Substitutions in a nanobody against a putative epoxide hydrolase

The target was a putative epoxide hydrolase from Erythrobacteraceae: MRKPEDVVDAMIAACNARDIESALACFDEDVFYHNVPLEPVTGHAGVRAVLEPFLGAAQEVDWVVHKSVSNGVDCVMNERTDRFLMPKGWAEMPVMGVFEVKDGKISAWRDYFDLAAAKPLLEG

The starting nanobody, numbered sequentially rather than by an antibody scheme, was: QVQLVESGGGLVQAGGSLRLSCAASGSIAGAYLVGWYRQAPGKQRELVAAIFSGGTTLYADSVKGRFTLSRDNAKNTVYLQMNSLKPEDTAVYYCNVVKGQFYWGQGTQVTVSS

The predicted pose of the binder on its target:
């Protein structure tokens, strides 16, 4: 059985590779994904709607994990700087993430961040 | 609350063109992102084209040079001009607007015959 932190690391690596299909494979079919300053989404269609535009628009993706902790069973928390090389230049946002993992898949993902700091990235 | 209604789909022969429209019931001004997705039978919904409020545009590699996305904030409408259509473009096309929430249309069928 994969450790919960390995599942989360695989998802982040897929995003850094700009590989939406590999990223989606890390999520449960009914995943709850919440960028907390915004409204949540559910399912692979929801995750794709959030991630694919940015992974597609970015020339490079560099999500840097600074700290990561896990209970070894079903929860991971990490501190990241999510960096995207957009056509207009690098955009980045500091993020605290919480992940719930069930049966080797991410079942919930909540990212906490300052919306004002994220707006340059969100606007593209 | 924004409701989205797609139109302009239909049956077209390979090499032909279609223009999809997505009428929004509320303002799309200030939306972070507007775009089009498509879903072929048995496949997951995939991004076709998107435009960010900052002006960045994105097209799937499979449609680059053939499809053009535009938005008219005054008319609350998003468009997808599809030229040089191929049978593999056959899918239900969905309009998407991201403005604090994710809004989806009900979809419009595009069928490209060989």
């Amino acid at each position: 059985m994969r450790k919960p932190e390995d599942v989360v690391d695989a998802m982040i690596a897929a995003c850094n590779a700009r590989d939406i299909e590999s990223a989606l494979a890390c999520f449960d079919e009914d995943v709850f994904y919440h960028n907390v300053p915004l409204e949540p989404v559910t399912g692979h269609a929801g995750v794709r709607a959030v991630l694919e535009p940015f992974l597609g628009a970015a020339q490079e993706v560099d999500w840097v994990v600074h700290k990561s902790v896990s209970n070894g069973v079903d929860c991971v928390m990490n501190e990241r700087t999510d960096r995207f090389l957009m056509p207009k230049g690098w955009a980045e946002m500091p993020v605290m993430g919480v992940f719930e993992v069930k049966d080797g898949k991410i079942s919930a993902w909540r990212d906490y961040f300052d919306l004002a700091a994220a707006k340059p990235l969100l606007e593209g | 609350q924004v409701q989205l209604v797609e139109s302009g789909g239909g049956l077209v022969q390979a090499g032909g063109s279609l223009r999809l429209s997505c009428a929004a019931s509320g303002s799309i001004a200030g939306a972070y992102l507007v775009g089009w997705y498509r879903q072929a039978p048995g496949k997951q919904r995939e991004l076709v084209a998107a435009i960010f409020s900052g002006g960045t545009t994105l097209y799937a590699d499979s449609v680059k040079g053939r499809f053009t996305l535009s938005r008219d904030n005054a008319k609350n409408t998003v468009y997808l001009q599809m030229n040089s259509l191929k049978p593999e473009d056959t899918a239900v096309y969905y309009c998407n607007v991201v403005k604090g929430q994710f809004y989806w249309g009900q979809g419009t069928q595009v069928t490209v015959s060989s």

All structures and effects on binding described here came from computational prediction, not from experiments.

The first step combined p.Ser53Ile and p.Gly54Arg in CDR2 and left the predicted stability of the complex about the same. Ile53 packed against target Glu123, which the serine had only grazed. Arg54 kept the glycine's backbone hydrogen bonds to target Lys88 and Glu123, and added packing and a salt bridge with Glu123. The extra contacts brought no net gain, and the starting sequence remained the working design.

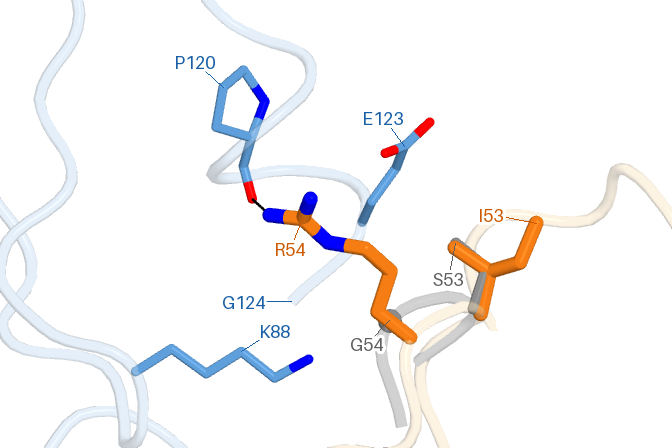
The p.Ser53Ile and p.Gly54Arg sites with target Lys88 and Glu123, showing old side chains in gray, new ones in orange and target residues in blue. These views use one predicted model apiece and draw its polar contacts as dashes; the discussion ignores those that don't recur across predictions.

Next came p.Phe52Ile and p.Leu58Met, also in CDR2, which were predicted to destabilize the complex greatly. No reliable binding pose emerged. Phe52 had lain against target Pro53, Phe54, Ala57, Glu123 and Gly124, with Leu58 beside it on Pro53, Gly56 and Ala57. A smaller, branched isoleucine may not cover that largely nonpolar surface as a ring does, though the methionine could share the blame.

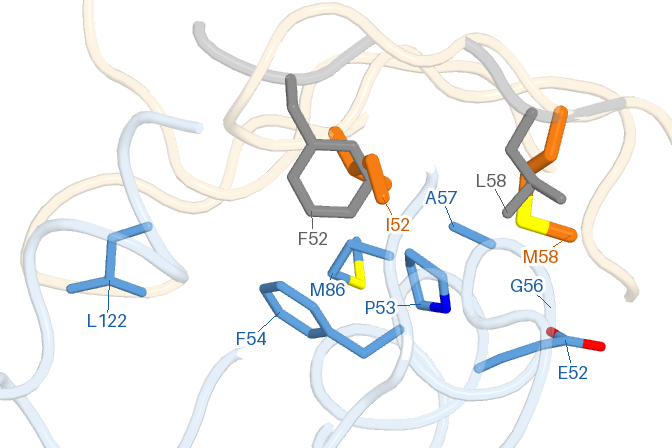
The p.Phe52Ile and p.Leu58Met sites with target Pro53, Phe54, Gly56 and Ala57.

A large predicted destabilization followed p.Leu33Gln in CDR1 with p.Phe102Trp in CDR3. The nanobody could no longer be placed with confidence. Leu33 had packed on target Pro53, and Phe102 on target Val41, Ala49 and Val50. A polar amide at one hydrophobic contact or a bulkier ring at the other could each have been responsible.

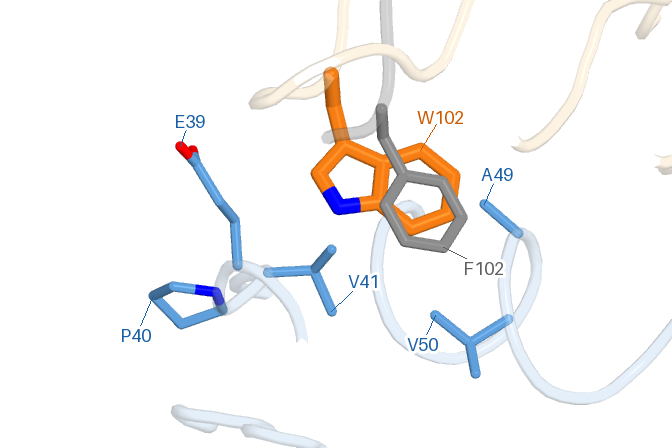
The p.Phe102Trp site with target Val41, Ala49 and Val50.

With p.Phe52Met and p.Gly54Ala, the complex was predicted to be far less stable, and its geometry became uncertain. Position 54 had already accommodated arginine with its backbone bonds intact, so an added methyl group seemed a lesser problem than losing the Phe52 ring from target Pro53 and Phe54.

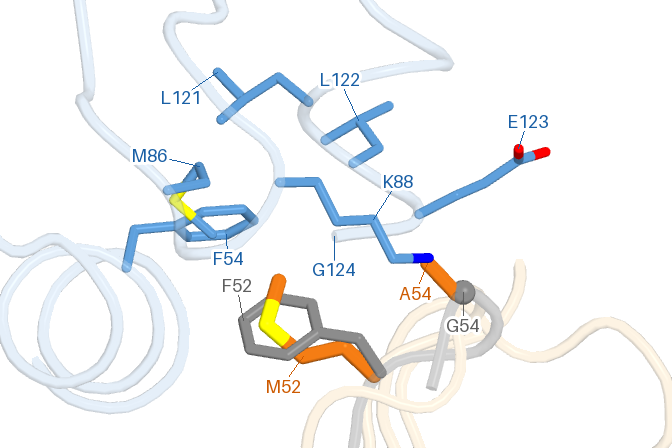
The p.Phe52Met and p.Gly54Ala variant laid onto the earlier pose, with target Phe54, Lys88 and Glu123.

The CDR3 pair p.Gly100Ser and p.Phe102Glu was predicted to destabilize the complex severely. There was no dependable pose to inspect. Gly100 had formed a backbone hydrogen bond with target Glu39, which serine could in principle also make. Glutamate, however, would bring a charge to the valines and alanine that Phe102 had covered, making it the likelier cause.

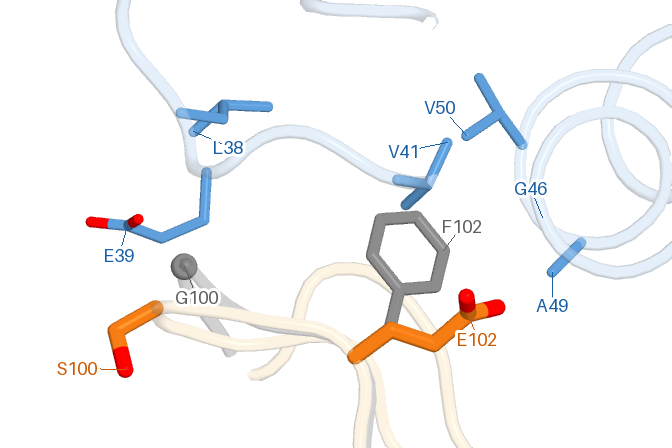
The p.Gly100Ser and p.Phe102Glu variant laid onto the earlier pose, with target Glu39, Val41, Ala49 and Val50.

Combining p.Ser53Thr with p.Thr56Leu in CDR2 produced a large predicted loss of stability. The nanobody moved to a different pose, in which Thr53 brushed target Glu39 instead of Glu123, and Leu56 packed on target Leu38, whereas Thr56 had rested on Pro87. The small threonine may have suited the space beside that proline better, although the new contacts did not reveal what drove the move.

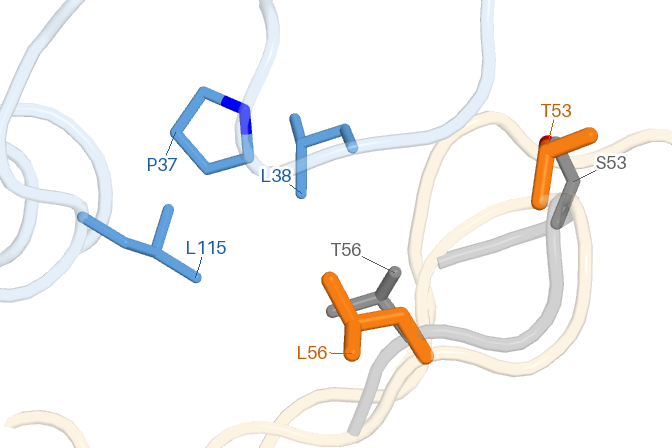
The p.Ser53Thr and p.Thr56Leu sites, with the old binder laid onto the new pose near target Pro37, Leu38 and Leu115.

The step with p.Ser53Gly in CDR2 and p.Gln101Glu in CDR3 was predicted to destabilize the complex. Gly53 gained a backbone hydrogen bond to target Glu123. Glu101 still packed on target Glu39, as the neutral glutamine had, but now set two negative charges close together. That repulsion plausibly outweighed the new bond.

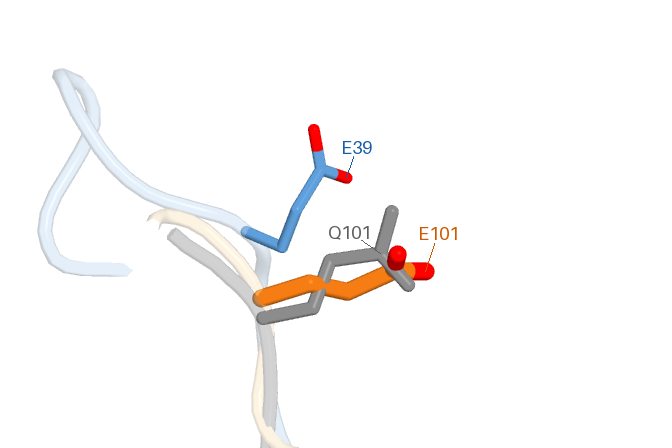
The p.Gln101Glu site with target Glu39.

Together, p.Ser53Lys and p.Gly100Tyr were predicted to stabilize the complex. Where serine had made only glancing contact, Lys53 packed along target Glu123, formed a backbone hydrogen bond with it and paired with its carboxylate in a salt bridge. Tyr100 kept the backbone bond to target Glu39 and added packing on Leu38. Either could have supplied the gain, and both entered the working design.

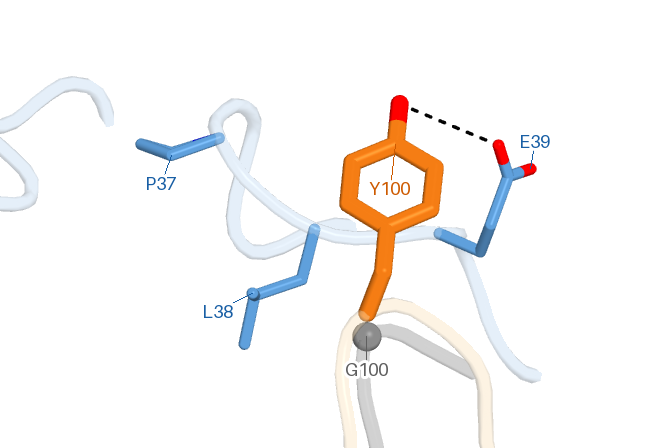
The p.Gly100Tyr site with target Pro37, Leu38 and Glu39.

On this new background, p.Tyr32Met in CDR1 and p.Thr56Met in CDR2 made the predicted complex much less stable. No trustworthy arrangement of the two proteins was found. Tyr32 had packed on target Leu122 and Glu123, and Thr56 on target Pro87. Flexible methionines may have reproduced neither the flat ring nor the compact threonine.

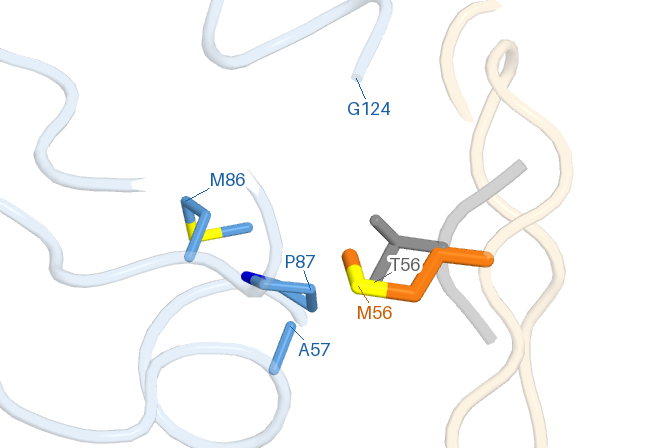
The p.Thr56Met site with target Ala57, Met86 and Pro87.

The pairing of p.Thr56Leu with p.Tyr100Gly was predicted to be strongly destabilizing. It left the pose unresolved. Removing the tyrosine gave up its packing on target Leu38, but glycine had served at position 100 in the starting design. Suspicion therefore fell mainly on position 56, where each larger side chain tried beside target Pro87 had accompanied a heavy loss.

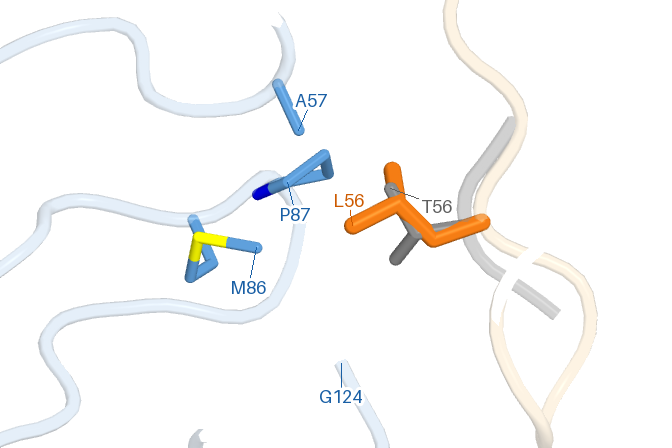
The p.Thr56Leu variant laid onto the earlier pose, with target Met86 and Pro87.

Predicted stability fell sharply with p.Lys53Ile and p.Phe102Met. The nanobody settled differently, with Ile53 on target Val41 rather than Glu123, and Met102 on target Ala57, away from the Val41, Ala49 and Val50 patch. Losing the salt bridge while loosening a hydrophobic contact may have left too little to hold the original orientation.

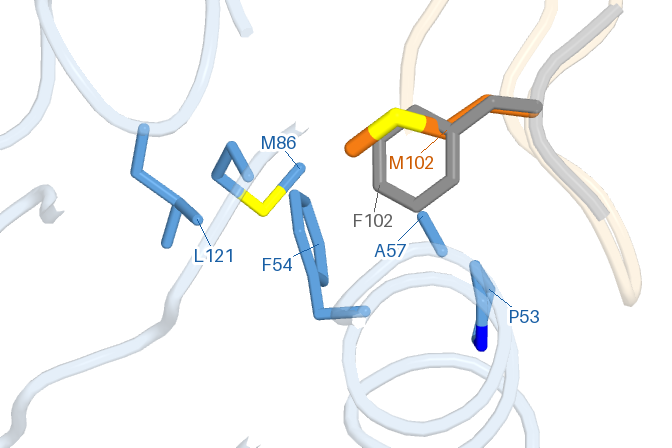
The p.Phe102Met site, with the old binder laid onto the new pose near target Pro53, Phe54 and Ala57.

The CDR3 substitutions p.Tyr100Ser and p.Phe102Leu were predicted to stabilize the complex. Ser100 retained the backbone bond to target Glu39 but gave up the packing on Leu38, while Leu102 covered target Val41 and Ala49 without reaching Val50. In the nanobody framework, Tyr37 regained packing on target Arg48, and Leu47 lost contact with target Pro53. These contacts did not readily explain the gain, though smaller side chains may have let the loop seat better. Both substitutions joined Lys53 in the working design, and the acceptance of Ser100 pointed further to Glu102 as the earlier problem.

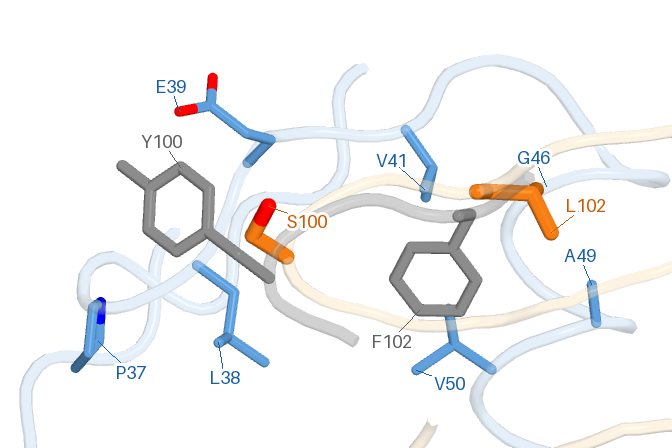
The p.Tyr100Ser and p.Phe102Leu sites with target Leu38, Glu39, Val41, Ala49 and Val50.

Introducing p.Phe52Gln and p.Gly54Ser was predicted to destabilize the complex substantially. The prediction gave no convincing binding mode. Serine could in principle keep the backbone bonds of Gly54 to target Lys88 and Glu123, whereas a polar glutamine seemed a poor replacement for a ring lying on target Pro53, Phe54 and Ala57.

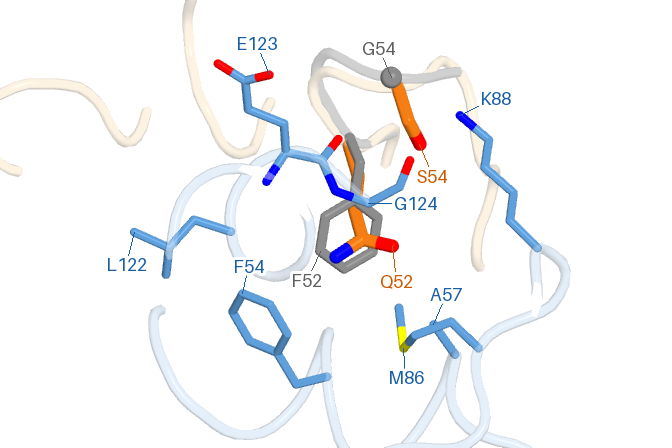
The p.Phe52Gln and p.Gly54Ser variant laid onto the earlier pose, with target Phe54, Ala57, Lys88 and Glu123.

For p.Lys53Leu with p.Gln101Glu, the prediction was a less stable complex. Leu53 preserved the backbone bond and packing with target Glu123 but could not form the salt bridge. Glu101 packed on target Glu39 as glutamine had, this time without a close approach of the charges. The lost ion pair was a reasonable explanation, although an acid near Glu39 may also have contributed.

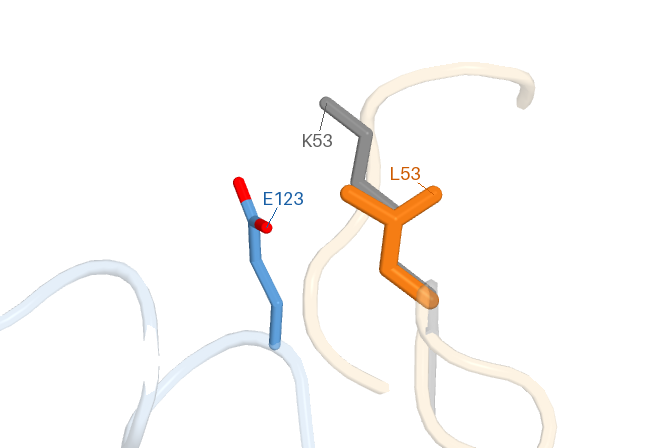
The p.Lys53Leu site with target Glu123.

Making p.Lys53Ser alongside p.Leu58Trp was predicted to destabilize the complex. Ser53 held only the backbone bond to target Glu123, losing the packing and salt bridge. Trp58 hydrogen-bonded to the backbone of target Gly56 and still packed on Gly56 and Ala57, but left Pro53, which the nanobody's Leu47 touched again. The tryptophan thus fitted, and the loss may have owed more to the missing lysine.

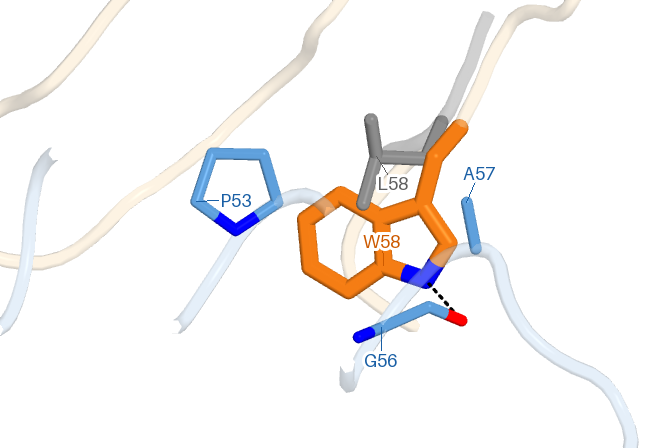
The p.Leu58Trp site with target Pro53, Gly56 and Ala57.

Under p.Tyr32Met and p.Phe52Ile, the predicted complex was greatly destabilized. No pose could be assigned with confidence. In the working design, Tyr32 packed on target Leu38, Leu122 and Glu123, and Phe52 spanned the surface from target Pro53 to the chain's end at Gly124. Both rings probably mattered, but neither had been replaced on its own.

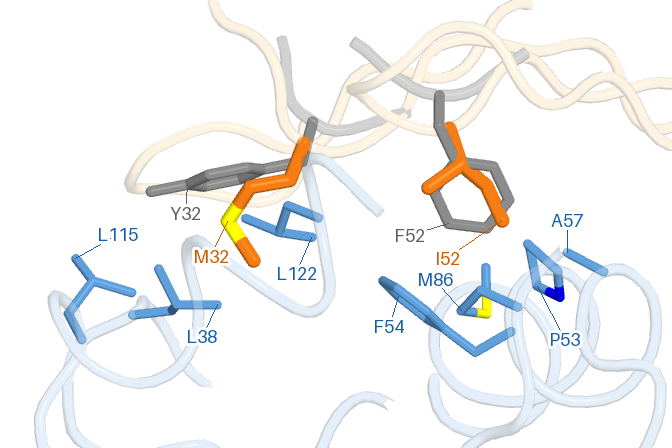
The p.Tyr32Met and p.Phe52Ile sites with target Leu38, Pro53, Phe54 and Leu122.

The best design overall carried p.Ser53Lys, p.Gly100Ser and p.Phe102Leu. It had a confidently modelled interface and was predicted to form a far more stable complex than the starting nanobody. Its sequence was: QVQLVESGGGLVQAGGSLRLSCAASGSIAGAYLVGWYRQAPGKQRELVAAIFKGGTTLYADSVKGRFTLSRDNAKNTVYLQMNSLKPEDTAVYYCNVVKSQLYWGQGTQVTVSS

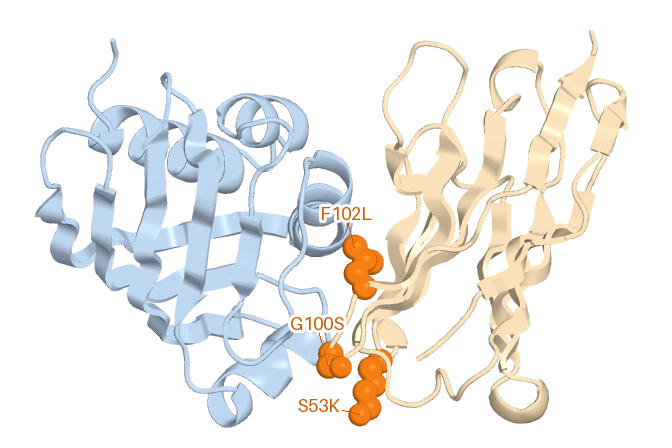
The whole final complex, with the target in pale blue, the binder in pale orange and the side chains that differ from the start as orange spheres.

For this target, the predictions favored hydrophobic cover of the helical surface around Pro53, Phe54 and Ala57, provided by the nanobody's Phe52, Leu33 and Leu58, with aromatic Tyr32 against target Leu38, Leu122 and Glu123. They favored a positive side chain at binder position 53 to meet target Glu123, backbone bonds from position 54 to target Lys88 and Glu123, and a compact threonine at position 56 against target Pro87. In CDR3, the preferred combination was serine at 100, bonded through its backbone to target Glu39, neutral glutamine at 101, and leucine at 102 on target Val41 and Ala49. Framework residues, none of them varied, completed the interface: Tyr37, Gln44, Arg45, Leu47 and Trp104 met target Arg48, Ala49 and Glu52.

The predictions disfavored variants that removed the ring at binder position 32 or 52, enlarged position 56, gave up Lys53, placed an acid at 101, or put glutamate, tryptophan or methionine at 102. Because substitutions always came in pairs, these preferences remained inferences, best supported where the same position fared alike with different partners.